Mutations in an antibody Fv designed against bacterial acylphosphatase

The target is a bacterial acylphosphatase with the sequence: MVARHIIFSGTVQGVGFRFTAHRMAARHQLTGYVRNLSDGTVEMLAQGSAGDIEDCIRDIQQSLIGHIREIKTEEAPPNPRYADFRITF

The starting Fv, numbered sequentially along each chain, is: VH: QVQLVQSGAEVKKPGASVKVSCKASGYTFAEYSINWMRQAPGQGLEWMGWIAPVENMTTYADKFQGRVTFTLDTSISTAYMELSRLRSDDTAVYYCARESGRGLALAYWGQGTLVTVSS VL: DVVMTQSPLSLPVTLGQPASISCRSSQSPGSSSGSRNLHWYLQKPGQSPQLLIYLVSKRASGVPDRFSGSGSGTDFTLKISRVEAEDVGVYYCMQAGLDPYTFGQGTKLEIK

Modelled complex:
Amino acid sequence: MVARHIIFSGTVQGVGFRFTAHRMAARHQLTGYVRNLSDGTVEMLAQGSAGDIEDCIRDIQQSLIGHIREIKTEEAPPNPRYADFRITF
Amino acid sequence: QVQLVQSGAEVKKPGASVKVSCKASGYTFAEYSINWMRQAPGQGLEWMGWIAPVENMTTYADKFQGRVTFTLDTSISTAYMELSRLRSDDTAVYYCARESGRGLALAYWGQGTLVTVSS
Amino acid sequence: DVVMTQSPLSLPVTLGQPASISCRSSQSPGSSSGSRNLHWYLQKPGQSPQLLIYLVSKRASGVPDRFSGSGSGTDFTLKISRVEAEDVGVYYCMQAGLDPYTFGQGTKLEIK
């Protein structure tokens, strides 16, 4: 299990992004969260297999074609307190 | 502890509408979607769709598109399902359930609301 | 739509004996390899369904370890190692990997 911190930039707020990310993350058995940041980006913390995280991001990109300008990903330490994937505020 | 409490049983005539409520407690309402299912007498479960509090996103199963509407009142943590143009084969127990963030499993269910449609 | 087919539809069992319920999907429920959004529910007489097994094999909170789930691809199995009286009810599999979510027809477990 790995954890990744992901920032999505572009026209990503107010377009159903958090809902889409939640749905895709749940379907890929990921834990963590997704939320809007005050700078207009969307933050996602995703935990699971590296392949499932990559597939989740790909599915989000396909669902939101034309909205994502940039994706920044960093490795993060896993946090077992995340038991599911949540939309947070 | 998560709890979903639904409104009471209803008897309706064909052609009428019904609105079932589902009041949630024990979690932050905005963080999870509410799904609606129904179960006709002696039959299995049927998924009707879901509503997410984030941006009021909805999905309806094709069978119900155009007849069902999901709404929310976030100030009282309550979801609603309205089904219009009722027919006798809409007689069923209607359930709300909160999905989990793991595989979209339906982890918490309301007690069910019997809707009887008879002339 | 993904069609979920359970067998048997009626399962009489002697107390203390094992039980096994099969669930087959018409296509793989999900887009990623190894990820399976297949869940099992128990509806006891007069009650709402309750989550029993999620993600093929994980037990929900409070579910005894005599319940186990397994499977891959399109074939899934719920097993009860020793059936108890409280296990009576209708068991449903459900896939949530593709819209619409679909349930199996249900398997009614009874004590004979």

All structures and binding effects described here are predicted by computation, and none has been measured.

The first variant carries heavy-chain G101→Y, in CDR-H3, and predicted affinity increases. The glycine offers only a main-chain hydrogen bond to target F85. Tyrosine gives that up, but lies against target H22, D84 and R86 and hydrogen-bonds to R86. An aromatic ring with a polar tip probably suits this charged surface because it adds coverage while still bonding. This variant becomes the running best.

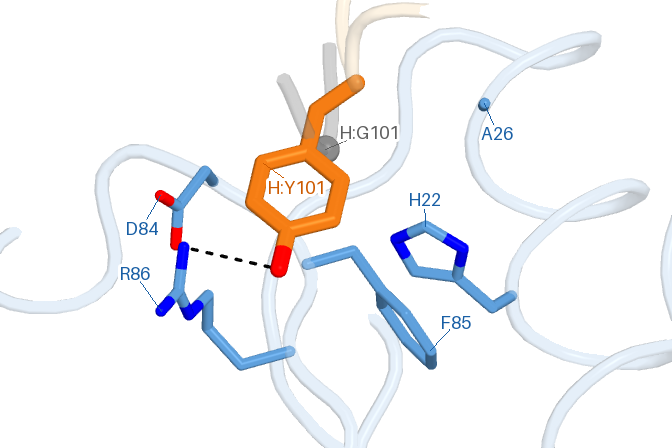
Heavy-chain G101→Y, with the old side chain in gray, the new one in orange and target H22, A26, D84, F85 and R86 in blue. Only one of the repeated predictions is pictured each time, with dashes for its possible hydrogen bonds; a bond that most other predictions lack is treated as absent in the text.

With heavy-chain W50→K / light-chain G34→Q, the modelled interaction gets weaker. The CDR-H2 tryptophan spans F19 and R23 on a target helix, whereas lysine keeps only F19, and the salt bridge from heavy-chain E99 to target R23 is lost. The CDR-L1 glutamine gains contact with target R27 and H28. Replacing a broad ring with a positive charge near an arginine is the likelier cost, though the two mutations are not separated.

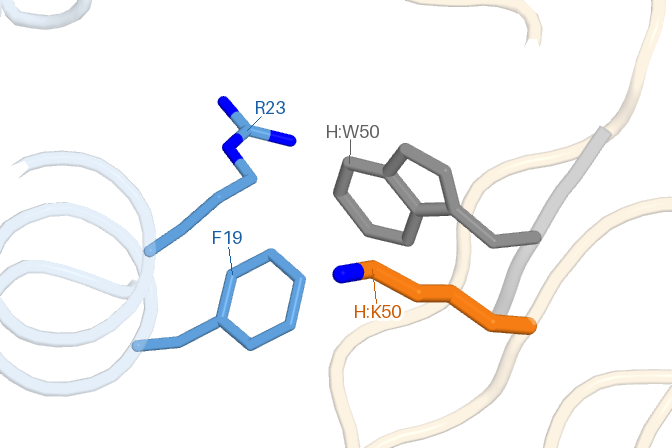
Heavy-chain W50→K beside target F19 and R23.

Light-chain D99→Y, in CDR-L3, is predicted to be tolerated, with no real gain, and is not kept. Aspartate forms salt bridges with target R23 and R27, while tyrosine only grazes R23. Heavy-chain Y101 gains contact with target R23 and A26, which may compensate, or the bridges may be worth little in competition with water.

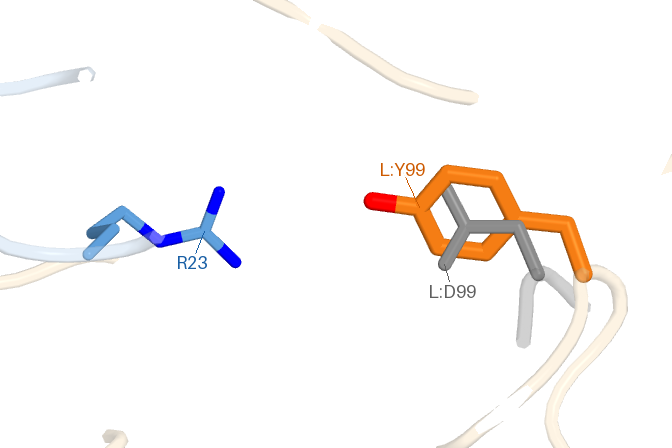
Light-chain D99→Y near target R23, with the old binder laid onto the new pose.

The CDR-H1 pair heavy-chain A30→L / E31→Q is predicted to be advantageous. Leucine reaches target F89, where alanine has no lasting contact. Glutamine gives up the glutamate's salt bridge to target R86, but rests against that residue and hydrogen-bonds to the backbone of target I87. Either the nonpolar contact or the backbone bond could improve the hold on the target's C-terminal stretch. Both mutations join the running best.

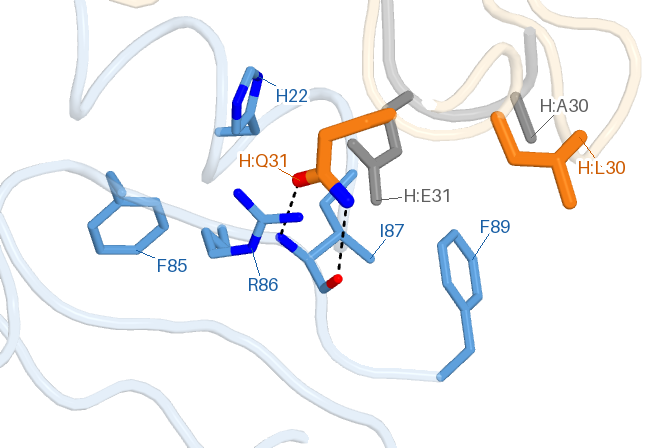
Heavy-chain A30→L / E31→Q with target R86, I87 and F89.

Predicted affinity decreases with heavy-chain Q31→E / light-chain G97→A. The restored glutamate loses the contacts with target R86 and I87. In CDR-L3, the glycine's backbone hydrogen bond to target R27 disappears, perhaps because alanine restricts the shape of the loop. Each mutation removes a hydrogen bond, so either may be responsible.

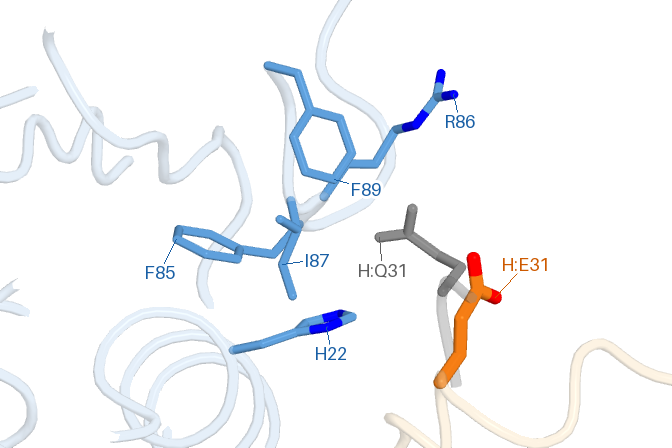
Heavy-chain Q31→E with target H22, R86 and I87.

Heavy-chain L30→V / light-chain N37→V is predicted to be very damaging. The shorter side chain at heavy-chain position 30 no longer reaches target F89. In CDR-L1, valine still touches target R27 but cannot reproduce the asparagine's hydrogen bond to its backbone, and neighbouring light-chain R36 loses its bonds to target Q29 and D52. The large drop may reflect losses on both chains at once.

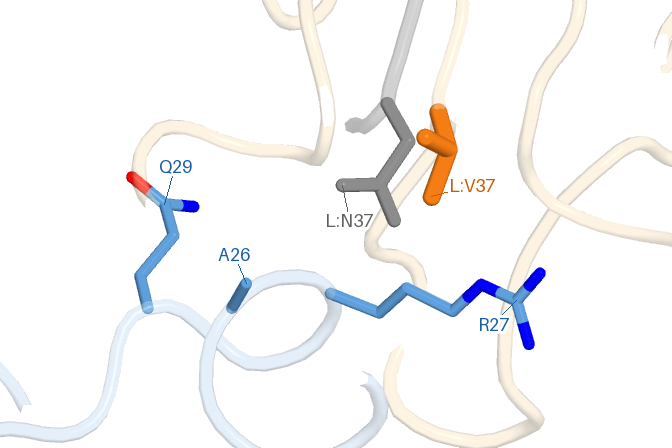
Light-chain N37→V with target A26, R27 and Q29.

A variant with light-chain N37→Q / Y101→G is less likely to bind, by the model. Glutamine preserves the bond to the target R27 backbone and adds one to that of A26. Glycine, however, removes the CDR-L3 tyrosine's hydrogen bond to target R23. Since the amide's contacts survive, loss of the tyrosine is the more plausible cause.

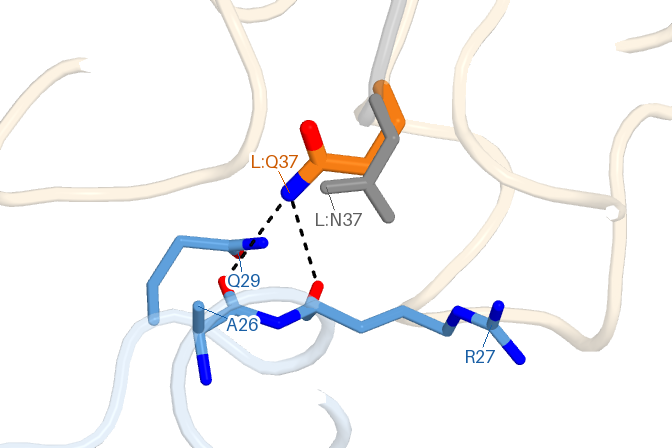
Light-chain N37→Q with target A26, R27 and Q29.

Light-chain L98→D / D99→G makes the modelled interaction much weaker. The negative charge moves one place along CDR-L3, replacing a leucine that hardly meets the target, and now pairs with target R27 alone instead of both R23 and R27. Lost bridges are an incomplete explanation, because tyrosine at light-chain position 99 also loses them and is tolerated. Glycine's flexibility or the removal of leucine may unsettle the loop.

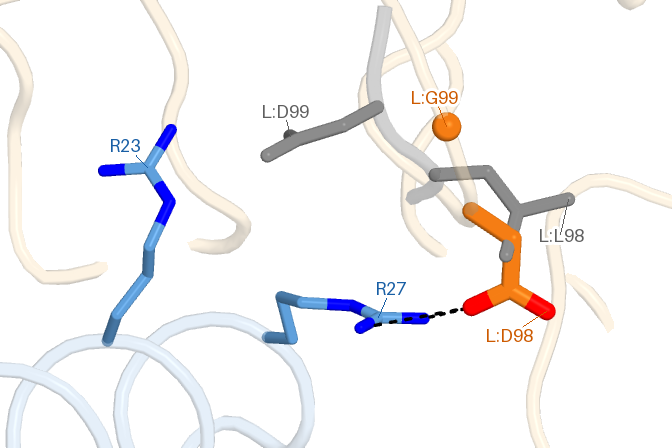
Light-chain L98→D / D99→G with target R23 and R27.

For light-chain S32→N / A96→E, predicted affinity decreases sharply. The CDR-L1 serine's hydrogen bond to target D55 is lost, as are the bonds from light-chain R36 to target Q29 and D52. The CDR-L3 glutamate keeps the backbone bond to target R27 and adds a salt bridge to it. That new pair apparently cannot repay the disturbance of CDR-L1, or the cost of taking a charge out of water.

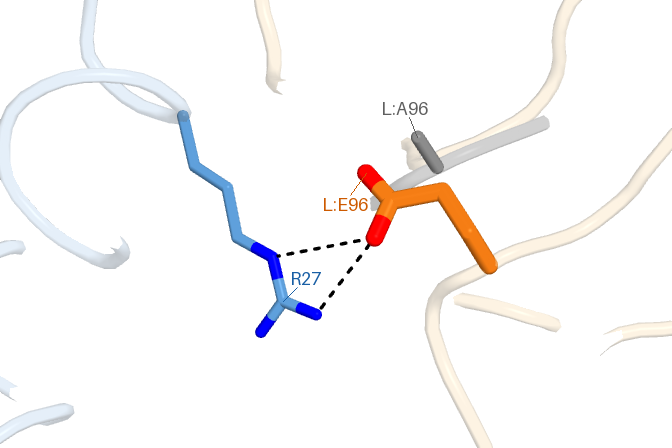
Light-chain A96→E beside target R27.

Heavy-chain Q31→E / S33→T, both in CDR-H1, is predicted to be harmful. Here glutamate does form a salt bridge with target R86, but the bond to the target I87 backbone is again absent. Threonine, like serine, only brushes target F19 and R23. The exchange of bonds may be unfavorable, though this pair cannot show which mutation matters.

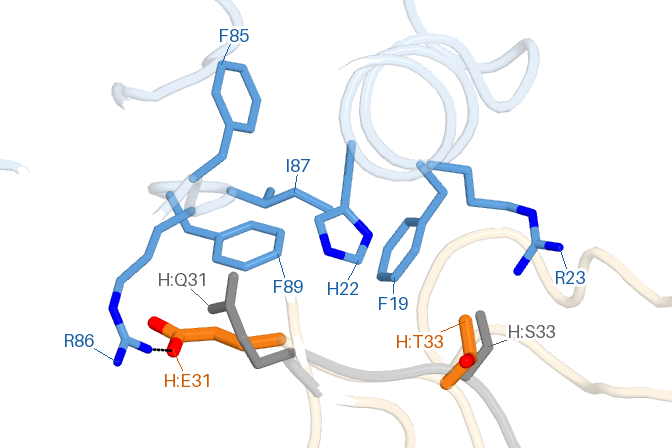
Heavy-chain Q31→E / S33→T with target F19, R23, R86 and I87.

When heavy-chain S33→T is made alone, predicted affinity also decreases, so the previous result need not come from the glutamate. Serine has faint contact with target F19 and R23, and threonine only with F19. Elsewhere, heavy-chain E55 loses a bond to the target G14 backbone. These small changes do not clearly explain the outcome, although there may be little room for an extra methyl group.

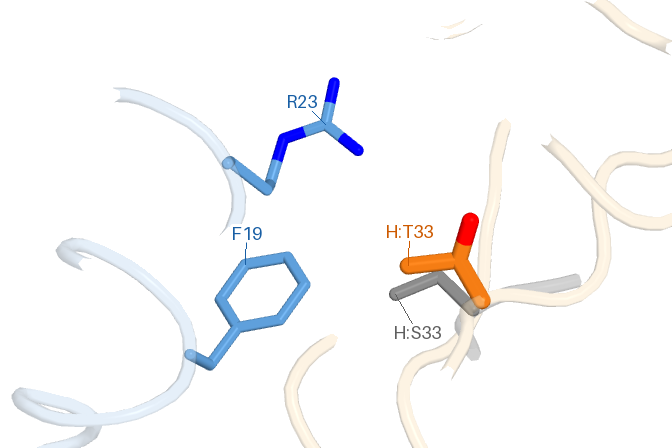
Heavy-chain S33→T beside target F19 and R23.

The modelled interaction gets weaker with heavy-chain P53→V / G103→A. The CDR-H2 proline only skims target F19, and valine makes no steady contact. In CDR-H3, alanine loses the glycine's main-chain hydrogen bond to target A26, and heavy-chain E99 loses its bridge to target R23. Proline and glycine both shape backbones, so altered geometry in either loop could be the cause.

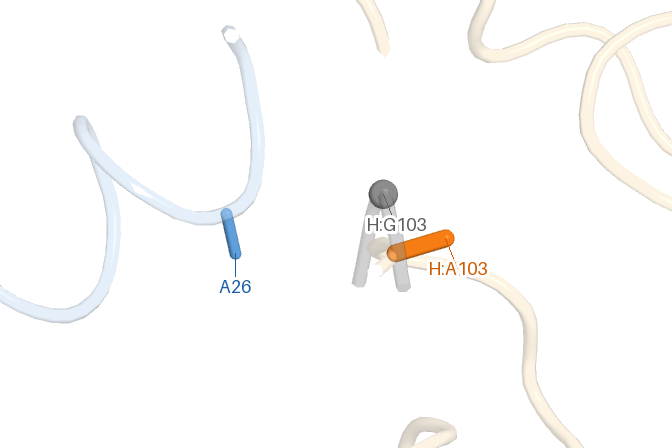
Heavy-chain G103→A beside target A26.

Heavy-chain E55→A / S100→T leaves the Fv less likely to bind, by the model. The CDR-H2 glutamate bonds to the backbone of target G14 and G16 and pairs with R18, while alanine retains only a trace of contact with G16. The CDR-H3 serine has just a marginal contact with target A26 to lose. The missing carboxylate, a group well suited to exposed backbone amides beside an arginine, is the likelier cause.

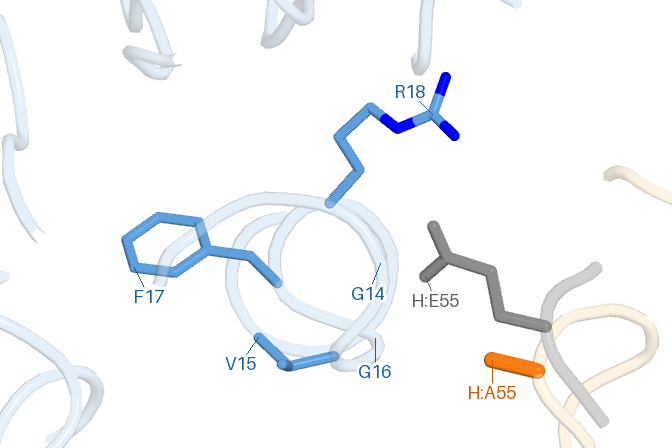
Heavy-chain E55→A with target residues G14 to R18.

Heavy-chain L104→W is predicted to be severely damaging. This CDR-H3 leucine nestles among R23, A26 and R27 on the target helix. With tryptophan the model cannot place the Fv reliably, so no new contacts can be described. A reasonable inference is that the rigid ring is too large for the space.

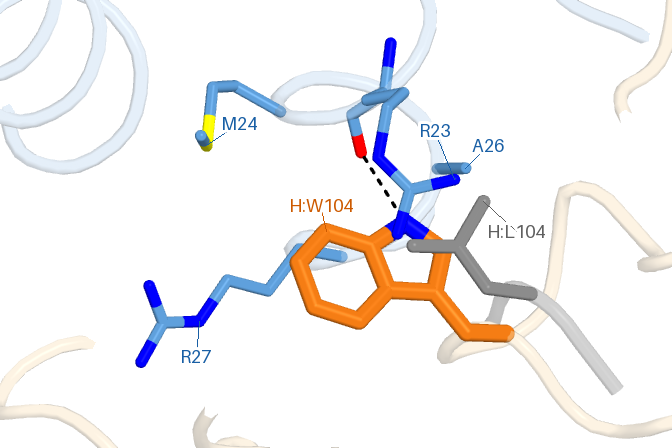
Heavy-chain L104→W with target R23, M24, A26 and R27.

Predicted affinity is essentially unchanged by heavy-chain L30→F. Phenylalanine keeps the leucine's contact with target F89 and adds I87, while heavy-chain V54 shifts from target F89 to I87. Either large nonpolar side chain seems to serve here, and the running best retains leucine.

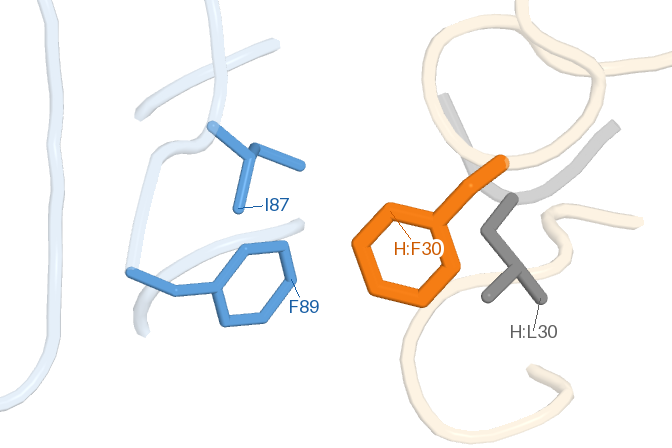
Heavy-chain L30→F beside target I87 and F89.

In CDR-L1, light-chain R36→K / N37→T is predicted to be harmful. Arginine hydrogen-bonds to target Q29 and pairs with D52, but lysine holds neither despite having the same charge. Threonine stays against target R27 without bonding to its backbone. The reach and geometry of these polar groups seem to matter, though their separate shares are unknown.

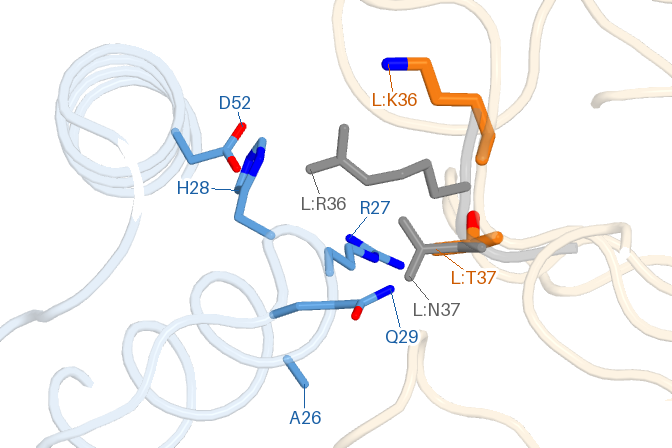
Light-chain R36→K / N37→T with target R27, Q29 and D52.

With light-chain S31→T / G34→R, in the same loop, the modelled interaction gets stronger. Serine and glycine scarcely engage the target. Threonine now sits against target D59 and hydrogen-bonds to it, and arginine forms salt bridges with target D52 and D55. Light-chain R36 gives up target D52, and light-chain S33 its bond to target H28. Fuller engagement of this acidic helix face probably outweighs those losses, and both mutations enter the running best.

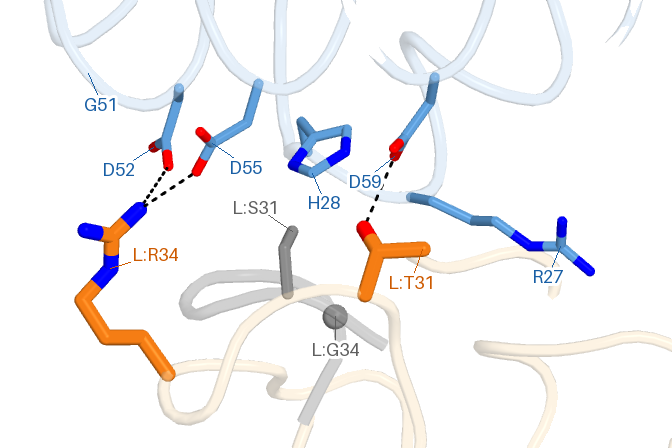
Light-chain S31→T / G34→R with target D52, D55 and D59.

Heavy-chain E55→D is predicted to be harmless but brings no gain, so glutamate stays. The shorter acid keeps the salt bridge to target R18 and touches G16, though it loses the bond to the target G16 backbone and the contact with G14. Taken with the alanine variant, this suggests that charge matters more than length here.

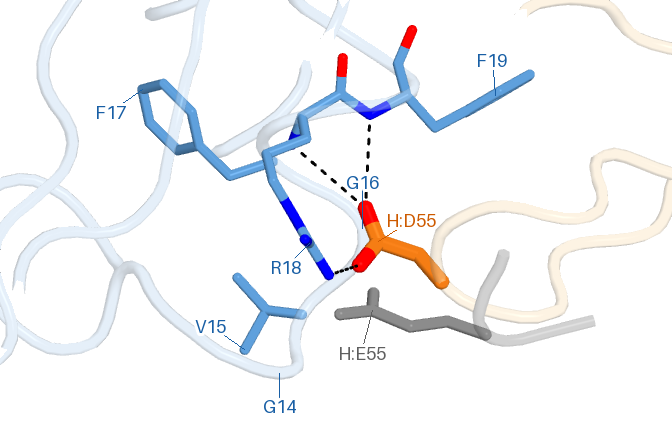
Heavy-chain E55→D with target residues G14 to F19.

The best design overall combines heavy-chain A30→L / E31→Q / G101→Y with light-chain S31→T / G34→R. By the model it is far more likely to bind than the starting Fv, and its interface is predicted with confidence. Its sequence is: VH: QVQLVQSGAEVKKPGASVKVSCKASGYTFLQYSINWMRQAPGQGLEWMGWIAPVENMTTYADKFQGRVTFTLDTSISTAYMELSRLRSDDTAVYYCARESYRGLALAYWGQGTLVTVSS VL: DVVMTQSPLSLPVTLGQPASISCRSSQSPGTSSRSRNLHWYLQKPGQSPQLLIYLVSKRASGVPDRFSGSGSGTDFTLKISRVEAEDVGVYYCMQAGLDPYTFGQGTKLEIK

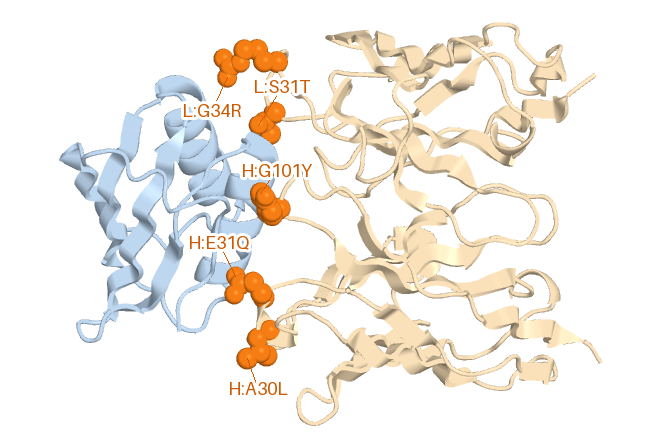
The whole final complex, with the target in pale blue, the binder in pale orange and the side chains that differ from the start as orange spheres.

Along the target helix from F19 to R27, the predictions favor a close fit, with leucine over tryptophan at heavy-chain position 104 and serine over threonine at heavy-chain position 33. Evidence from paired mutations also supports keeping aromatic heavy-chain W50 and the hydrogen bonds made by heavy-chain G103 and light-chain N37, G97 and Y101. The salt bridges of light-chain D99 appear replaceable, at least by tyrosine.

Around that helix, the predictions favor tyrosine at heavy-chain position 101 against target D84, and an acid of either length at heavy-chain position 55 for target R18. For the target's C-terminal stretch, they favor a large nonpolar residue at heavy-chain position 30 together with a backbone-bonding glutamine at 31. For target D52, D55 and D59, they favor light-chain threonine 31 together with arginine 34. They argue against adding bulk at the central helix, replacing glycines whose backbones bond to the target, and giving up established hydrogen bonds merely to place another acid beside a target arginine.